# Reshaping an antibody against a Streptomyces CPCC domain protein

The target was a cysteine-rich CPCC domain-containing protein from Streptomyces, possibly a single domain of it: MENSTETACRICGYDDSDALFDEYGVPQYVICPCCGNESGLGDDSVSQVRELRGLWVATGAPWAEPGMRPDDWDVLRQLTAVPPQWR

The starting binder was an antibody Fv: VH: QVQLQESGPGLVKPSETLSLTCTVSGGYASRLAWSWIRQPPGKGLEWIGYIKKSGSTNYNPSLKSRVTISVDTAKNQFSLNLNSVTAADTAVYYCARTYRPVFAQEYNPWSILVWGQGTPVTVSS VL: DIVMTQSPLSLPVTPGEPASMSCRSSQSLYKSNIVNLFDWYLQKPGQSPQLLIYLGRLRASGVSDRFSGSGSGTNFTLKISRVEAEDVGVYYCMQSFEEPFTFGPGTKVDIK

A model of the two together, with the target as the first chain:
Amino acid sequence: MENSTETACRICGYDDSDALFDEYGVPQYVICPCCGNESGLGDDSVSQVRELRGLWVATGAPWAEPGMRPDDWDVLRQLTAVPPQWR
Amino acid sequence: QVQLQESGPGLVKPSETLSLTCTVSGGYASRLAWSWIRQPPGKGLEWIGYIKKSGSTNYNPSLKSRVTISVDTAKNQFSLNLNSVTAADTAVYYCARTYRPVFAQEYNPWSILVWGQGTPVTVSS
Amino acid sequence: DIVMTQSPLSLPVTPGEPASMSCRSSQSLYKSNIVNLFDWYLQKPGQSPQLLIYLGRLRASGVSDRFSGSGSGTNFTLKISRVEAEDVGVYYCMQSFEEPFTFGPGTKVDIK
């Protein structure tokens, strides 16, 4: 849908209402504070999104901005927030 | 899209200082670093160095004695000063944003470059 | 410093046919048994370089799936499954395993 703004990270599902792709599907090149992925640099196919997610999880799912991680954060719960089309 | 625009004089005299500024549109994030790269005419690419948001710098050892990279976050700018230039410093100079890999640890080298348009600089009397 | 070499330095191609080029590093770029800190950039005539492949094999957004990167450690290959006229330019490999980051000398791709 070209007229739907995306605010959820395609890799990890983190969502702070900041636009990652605008209503025309144009990437905003925003770095996710959770997984560290930059919208528009490698996240435009499901196969690469899955590979990037696998690499992130395999290295311990570190936060790109550790100070933003909630105290009760859990990677499995975070992954439930991944939009269905990017799972 | 983050945009990078180089500016500065296109002609510099030998022994003087080359000064360039890169204007960045977009925000700063803790994992970003700002790089300068150059390309002599008809030749390959040479990484000059980068600066992090913290002000921490890392320079190519071949240029370290002559180079300073600085950042002005209030103006969304970072700058290159290269002292004591010679004809060998004639090149197209690129600013670039360095992207840290998704799973890179804090101390891993930065690798992925998003480039500005480039600005030619000639060193000549 | 890590020395990057590329082969061939000049690669004449025919549109519609496959093309291949290689890059070799003087030491392994494979980090933590997971990733190669190695990228491919394309500099089209009159343009600044643009990211093509990162971490040895991942395509940057908007890059055609005709491009694929492979290899690990010290030997890396970029393949174009079907060359198009817009693919002309100089292809540079770069390592970010250690500073100073270094580039290969480039493979110049031209139409025959």

The site spanned a helical face from Gln48 to Thr59, strand residues including Ile31 and Glu38, and loops around Leu41 and Ala64. Antibody residues carry the prefix H: (heavy chain) or L: (light chain), target residues carry none, and numbering is sequential along each chain. All structures and effects on binding were computed, not measured. Each candidate was built from, and compared with, the best design so far, called the baseline.

## Candidate 1

Proline in place of L:Arg59, in CDR-L2, was predicted to destabilize the complex. The arginine's backbone had hydrogen-bonded to Gln48, and the variant could not be placed reliably on the target. Proline may have disturbed the local loop geometry.

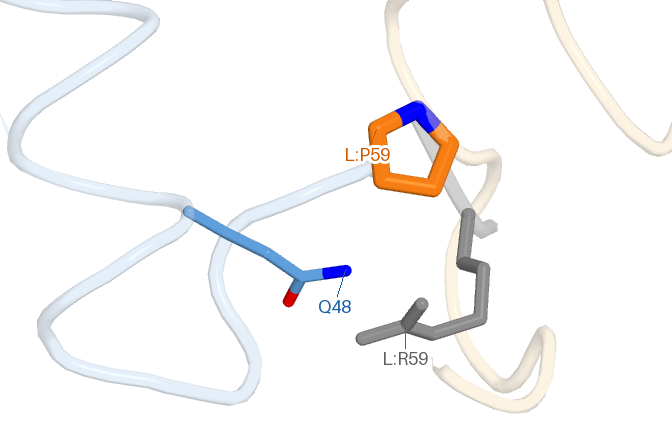
Proline in place of L:Arg59 near Gln48, with the old side chain gray, the new one orange and target residues blue. Here and below, any dashes link polar atoms that lie close in one sampled model; some don't hold up in repeat predictions, and the text doesn't count them.

## Candidate 2

Arginine in place of H:Ser30 and isoleucine in place of L:Leu58 were together expected to reduce affinity. The serine, in CDR-H1, had hydrogen-bonded to Glu65, while the leucine, in CDR-L2, had rested against Gln48, Glu51 and Leu52. No dependable binding mode emerged, and neither change could be blamed individually.

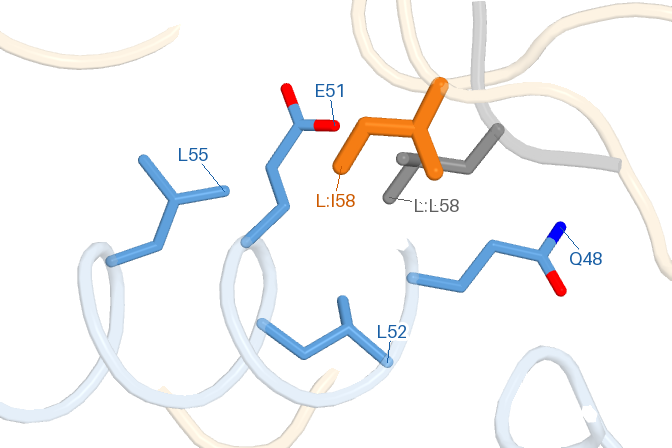
Isoleucine in place of L:Leu58, with Gln48, Glu51, Leu52 and Leu55.

## Candidate 3

This candidate had alanine in place of H:Val102, leucine in place of L:Phe38 and phenylalanine in place of L:Leu58. The combination was predicted to stabilize the complex and became the baseline.

L:Phe58 kept the leucine's partners and also reached Leu55, suggesting that a broad ring suited the helical face. In CDR-H3, H:Ala102 touched Ala64, whereas valine had touched Cys35 and Gly36, and H:Tyr99 now lay against Gly36. Neither residue at L:38, in CDR-L1, made lasting target contact. The changes' separate contributions remained unknown.

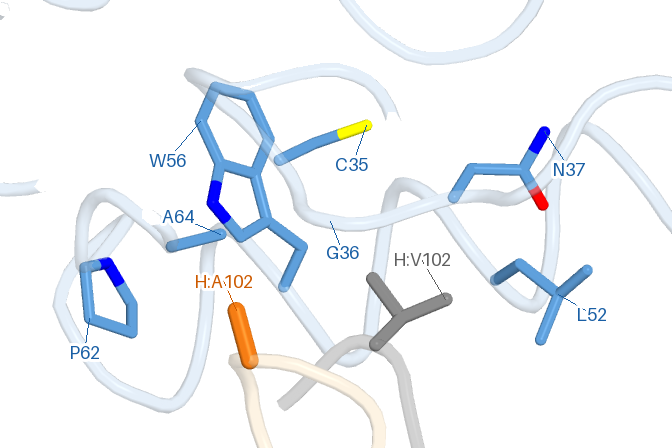
Alanine in place of H:Val102, with target residues including Cys35, Gly36 and Ala64.

## Candidate 4

With proline in place of H:Gln105, in CDR-H3, predicted affinity was essentially unchanged, and the baseline stood. The glutamine had only grazed Pro62, and proline made no consistent contact. H:Tyr99 also stopped packing against Gly36. Both contacts appeared dispensable.

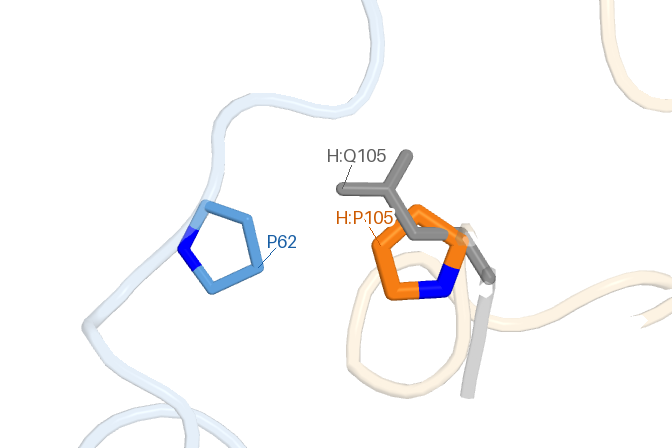
Proline in place of H:Gln105, near Pro62.

## Candidate 5

Phenylalanine in place of H:Tyr99, asparagine in place of H:Tyr107 and asparagine in place of L:Ser32 left predicted stability about the same, and were not kept. The tyrosine at H:99 had contacted Ile31, Gly36 and Leu41 and hydrogen-bonded to the Gly36 backbone. Phenylalanine, lacking the hydroxyl, retained only Leu41. The other positions had no regular target contact before or after, so that hydrogen bond seemed nonessential.

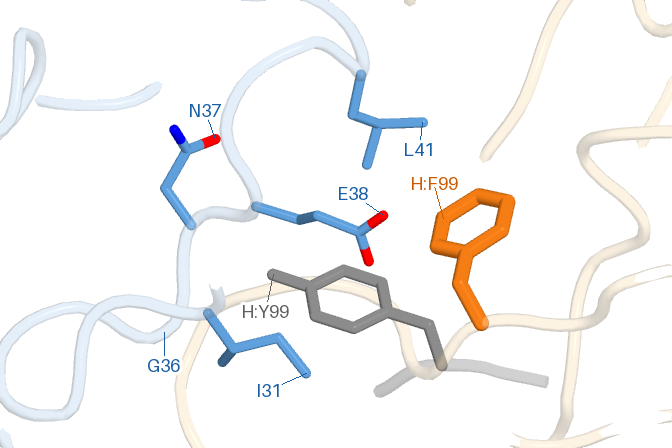
Phenylalanine in place of H:Tyr99, with target residues including Ile31, Gly36 and Leu41.

## Candidate 6

Leucine in place of H:Arg31, in CDR-H1, was expected to enhance affinity and gave a new baseline. Arginine had leaned on Ala64. Leucine preserved that contact and added Ile31 and Gly36, although H:Tyr99 lost its packing with Gly36. A compact, uncharged side chain probably matched this nonpolar patch better than a long, charged one.

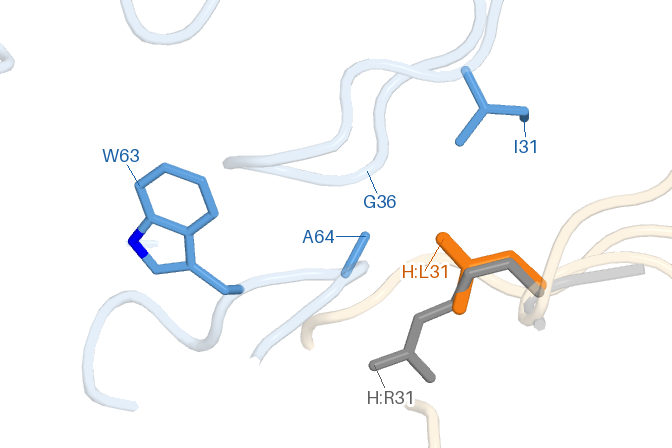
Leucine in place of H:Arg31, with Ile31, Gly36, Trp63 and Ala64.

## Candidate 7

Phenylalanine in place of H:Leu31, glycine in place of H:Phe103 and histidine in place of L:Ile34 were predicted to destabilize the complex severely. H:Phe103, in CDR-H3, had covered Leu52, Leu55, Trp56 and Thr59. L:Ile34, in CDR-L1, had also met Thr59, and H:Leu31 had occupied the Ile31 patch. The variant had no reliable docked arrangement. Removing the ring from the hydrophobic helical face was a plausible cause, but was not tested alone.

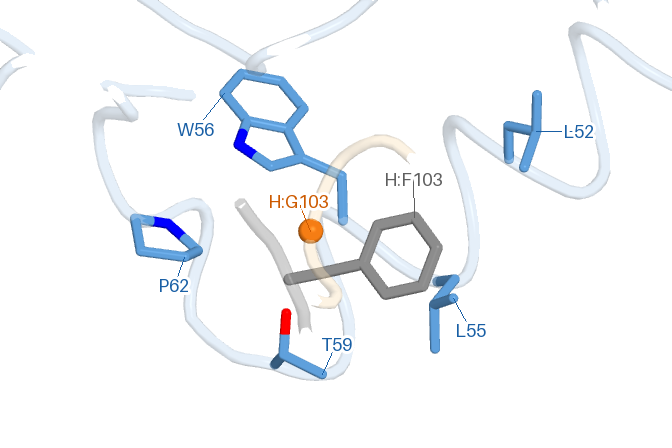
Glycine in place of H:Phe103, with target residues including Leu52, Leu55, Trp56 and Thr59.

## Candidate 8

Serine in place of L:Arg59 was expected to reduce affinity sharply, and the variant's placement was uncertain. Serine could in principle make the same backbone hydrogen bond to Gln48, so the contacts did not explain the loss. Taken with the proline result, this suggested a role for the arginine side chain, perhaps in supporting the loop or complementing the acidic target.

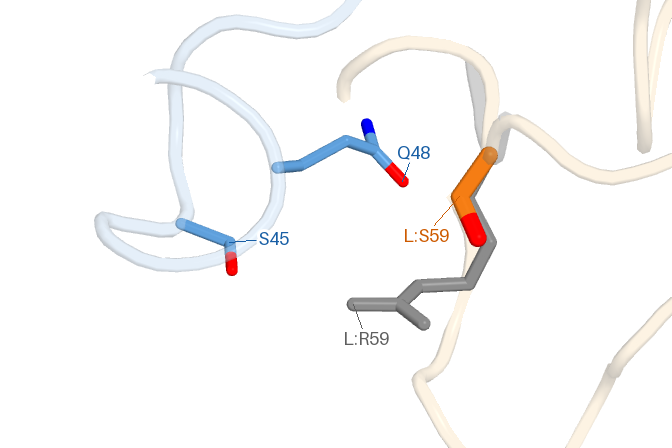
Serine in place of L:Arg59, laid onto the baseline's pose near Ser45 and Gln48.

## Candidate 9

A large predicted destabilization followed from serine in place of H:Ala29, histidine in place of L:Phe58 and valine in place of L:Arg59. The alanine, in CDR-H1, had only brushed Ile31 and Glu65, whereas the CDR-L2 pair had held the helix from Gln48 to Leu55. No trustworthy complex was obtained. Losing the arginine might have sufficed, and the more polar histidine may also have suited the target's leucines poorly.

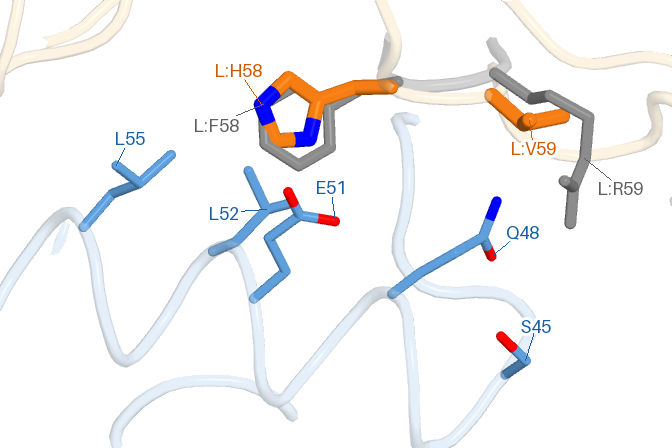
Histidine in place of L:Phe58 and valine in place of L:Arg59, with Ser45, Gln48, Glu51, Leu52 and Leu55.

## Candidate 10

Phenylalanine in place of H:Pro101, combined with serine in place of L:Arg57, was expected to reduce affinity greatly. The arginine, in CDR-L2, had packed against Glu51 and formed a salt bridge with it; serine merely skimmed Gln48. In CDR-H3, H:Phe101 reached Leu41, where proline had made no stable contact. L:Tyr54 gained a hydrogen bond to the Leu41 backbone, but H:Phe103 lost Trp56 and L:Ser61 lost Leu41. The missing charge pair probably contributed to the decline.

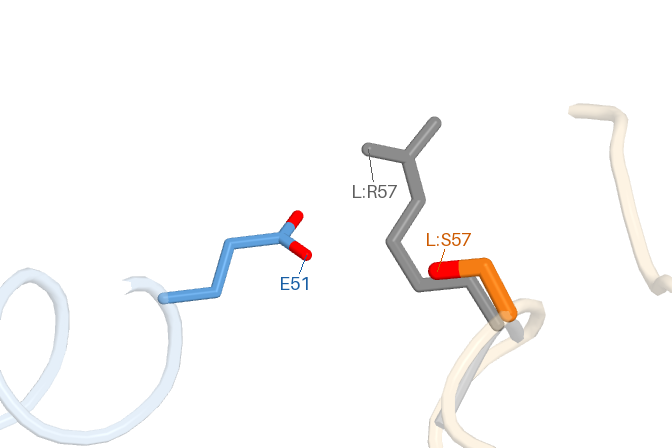
Serine in place of L:Arg57, beside Glu51.

## Candidate 11

Isoleucine in place of H:Ser111, in CDR-H3, was predicted to destabilize the complex strongly. Neither residue engaged the target steadily, yet H:Val2 lost Tyr29, H:Leu31 lost Gly36, and H:Ser30 lost a hydrogen bond to the Ala64 backbone. The effect was presumably indirect.

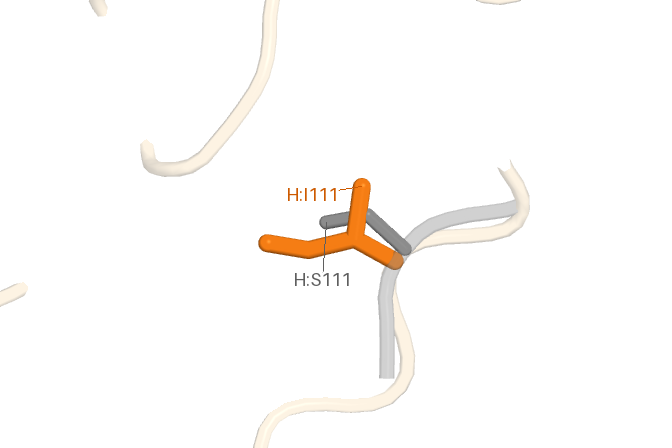
Isoleucine in place of H:Ser111, with no target residue close enough to be drawn.

## Candidate 12

This candidate carried phenylalanine in place of H:Leu113, asparagine in place of L:Tyr54 and glutamate in place of L:Arg59. Expected affinity fell steeply. The CDR-H3 leucine and framework tyrosine had both contacted Leu41, and the arginine had bonded to Gln48. The binding mode became unresolved. Disturbed packing around Leu41 and a charge reversal near an acidic surface were both possible causes.

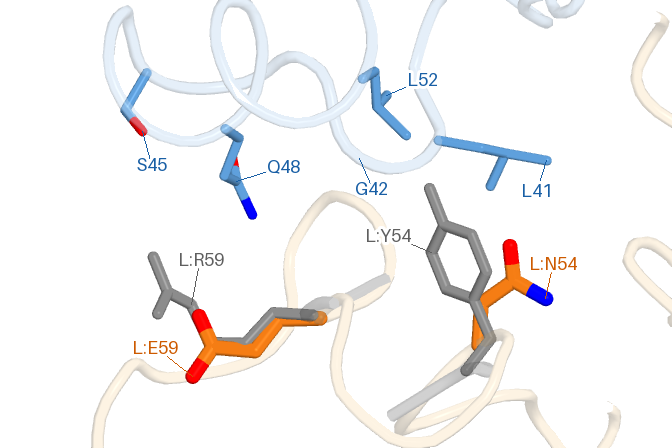
Glutamate in place of L:Arg59 and asparagine in place of L:Tyr54, with target residues including Leu41, Gly42 and Gln48.

## Candidate 13

Serine in place of H:Ala29, together with isoleucine in place of H:Ser111, was predicted to stabilize the complex, and both entered the baseline. Serine touched Ile31 and Glu65 as lightly as alanine had, and isoleucine still lacked a steady partner. H:Val2 lost Tyr29, and H:Ser30 lost its hydrogen bond to Glu65. These contacts did not account for the gain. Since the isoleucine alone had been strongly unfavorable, its effect apparently depended on the residue at H:29.

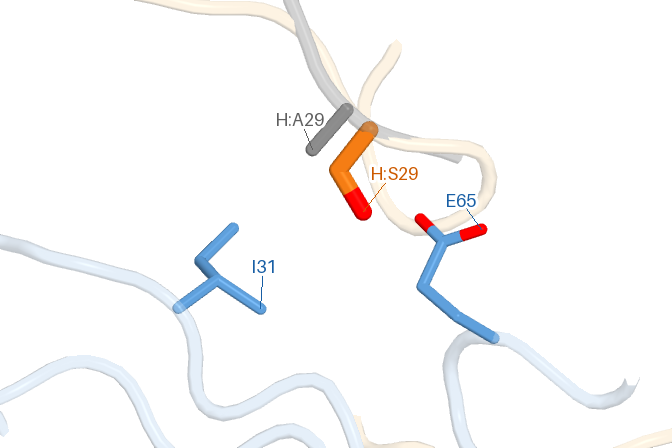
Serine in place of H:Ala29, near Ile31 and Glu65.

## Candidate 14

On its own, phenylalanine in place of H:Pro101 was expected to reduce affinity. The ring reached Leu41, unlike proline, and H:Val2 regained Tyr29. Added contact was evidently insufficient, perhaps because proline had helped shape CDR-H3 or because the ring crowded its neighbors.

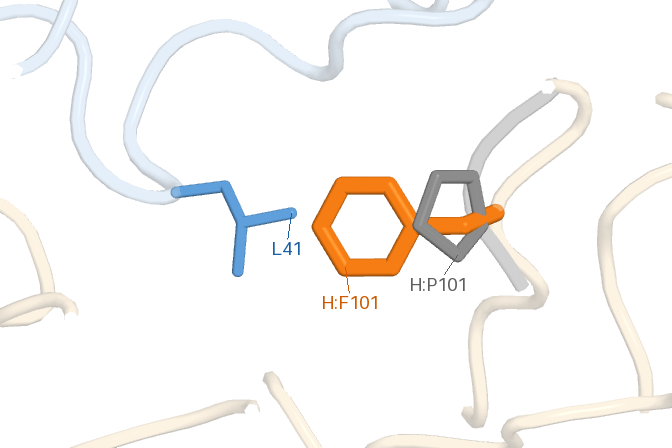
Phenylalanine in place of H:Pro101, beside Leu41.

## Candidate 15

Pairing phenylalanine in place of H:Pro101 with leucine in place of L:Phe97 was predicted to destabilize the complex. H:Phe101 now met both Leu41 and Leu52, while neither residue at L:97, in CDR-L3, made persistent target contact. Wider hydrophobic contact again brought no net benefit.

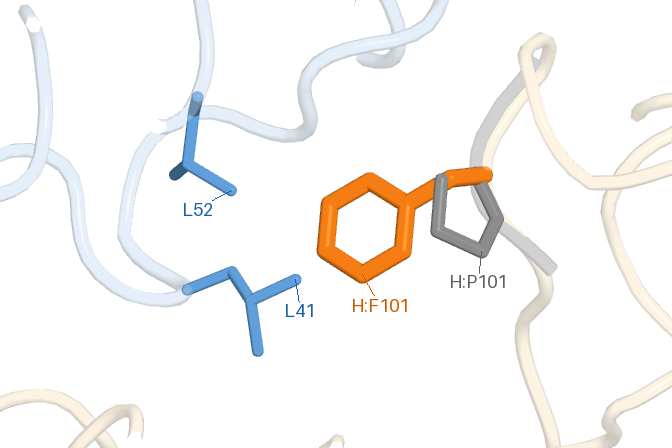
Phenylalanine in place of H:Pro101, with Leu41 and Leu52.

## Candidate 16

Alanine in place of H:Tyr99, phenylalanine in place of H:Pro101 and asparagine in place of L:Ser61 were expected to enhance affinity, and all were kept.

In CDR-L2, serine had contacted Gly40 and hydrogen-bonded to its backbone. Asparagine bonded to the backbones of Gly40, Gly42 and Asp43, made a further bond to Asp43, and nestled against Gly40, Leu41 and Asp44. Its amide, both donor and acceptor, seemed well suited to this exposed loop backbone.

H:Ala99 kept Leu41 but gave up Ile31 and the Gly36 hydrogen bond, while H:Phe101 only skirted Cys35, Gly36, Asn37 and Leu41. H:Arg100 gained contact with Ile31 and a backbone-to-backbone hydrogen bond with Glu38, and H:Val2 recovered Tyr29. Meanwhile, H:Leu31 lost Gly36 and Ala64, and H:Ser30 lost its Ala64 backbone bond. Removing the tyrosine may have let CDR-H3 settle and accommodate the new ring, but no single change could be credited.

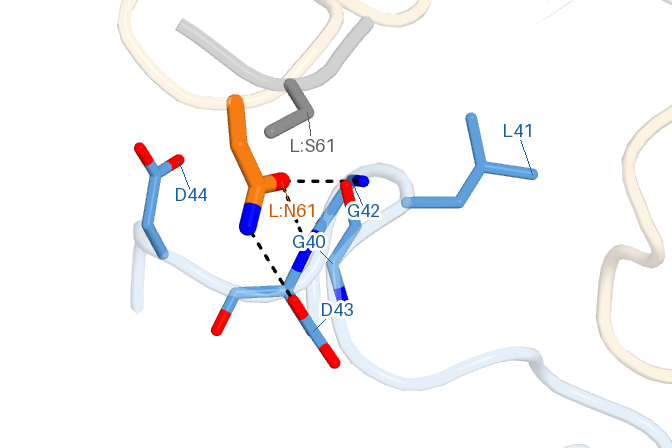
Asparagine in place of L:Ser61, with the loop from Gly40 to Asp44.

## The final design

Candidate 16 was the best design overall: VH: QVQLQESGPGLVKPSETLSLTCTVSGGYSSLLAWSWIRQPPGKGLEWIGYIKKSGSTNYNPSLKSRVTISVDTAKNQFSLNLNSVTAADTAVYYCARTARFAFAQEYNPWIILVWGQGTPVTVSS VL: DIVMTQSPLSLPVTPGEPASMSCRSSQSLYKSNIVNLLDWYLQKPGQSPQLLIYLGRFRANGVSDRFSGSGSGTNFTLKISRVEAEDVGVYYCMQSFEEPFTFGPGTKVDIK

It combined the changes from candidates 3, 6, 13 and 16. Its interface was modelled with confidence, and its predicted affinity was far higher than that of the starting antibody.

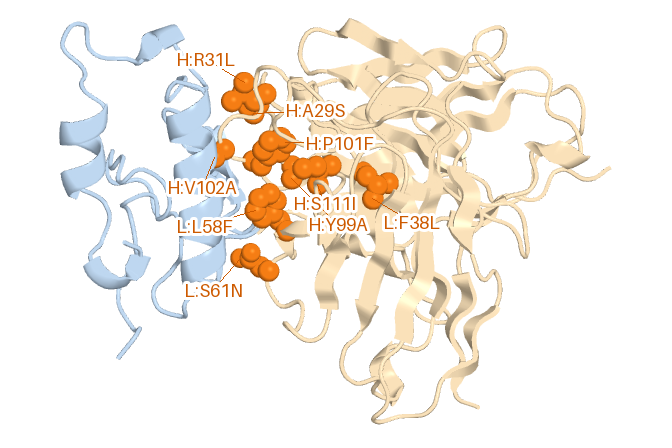
The final complex, with the target pale blue, the binder pale orange and side chains that differ from the start as orange spheres.

## What the target asked of a binder

The predictions favored hydrophobic cover for the helical face: aromatic rings at H:103, against Leu55 and Trp56, and at L:58, from Gln48 to Leu55, with L:Ile34 beside Thr59. Target Ile31 suited the aliphatic H:Leu31 and H:Leu32, while L:Tyr54 and H:Ala99 met Leu41.

Polar contacts completed the modelled interface. L:Arg57 paired with Glu51, H:Arg97 paired with Glu38, and the amide of L:Asn61 suited the Gly40 to Asp44 loop. The CDR-H3 backbone bonded to Cys35, Asn37 and Glu38, with small alanines at H:99 and H:102, although neither was tested alone.

The predictions argued most consistently against replacing L:Arg59, and also disfavored combinations that removed L:Arg57 or the H:Phe103 ring. Some residues were favored only in company: H:Ile111 with H:Ser29, and H:Phe101 with H:Ala99 and L:Asn61. Introduced alone, either was expected to reduce affinity.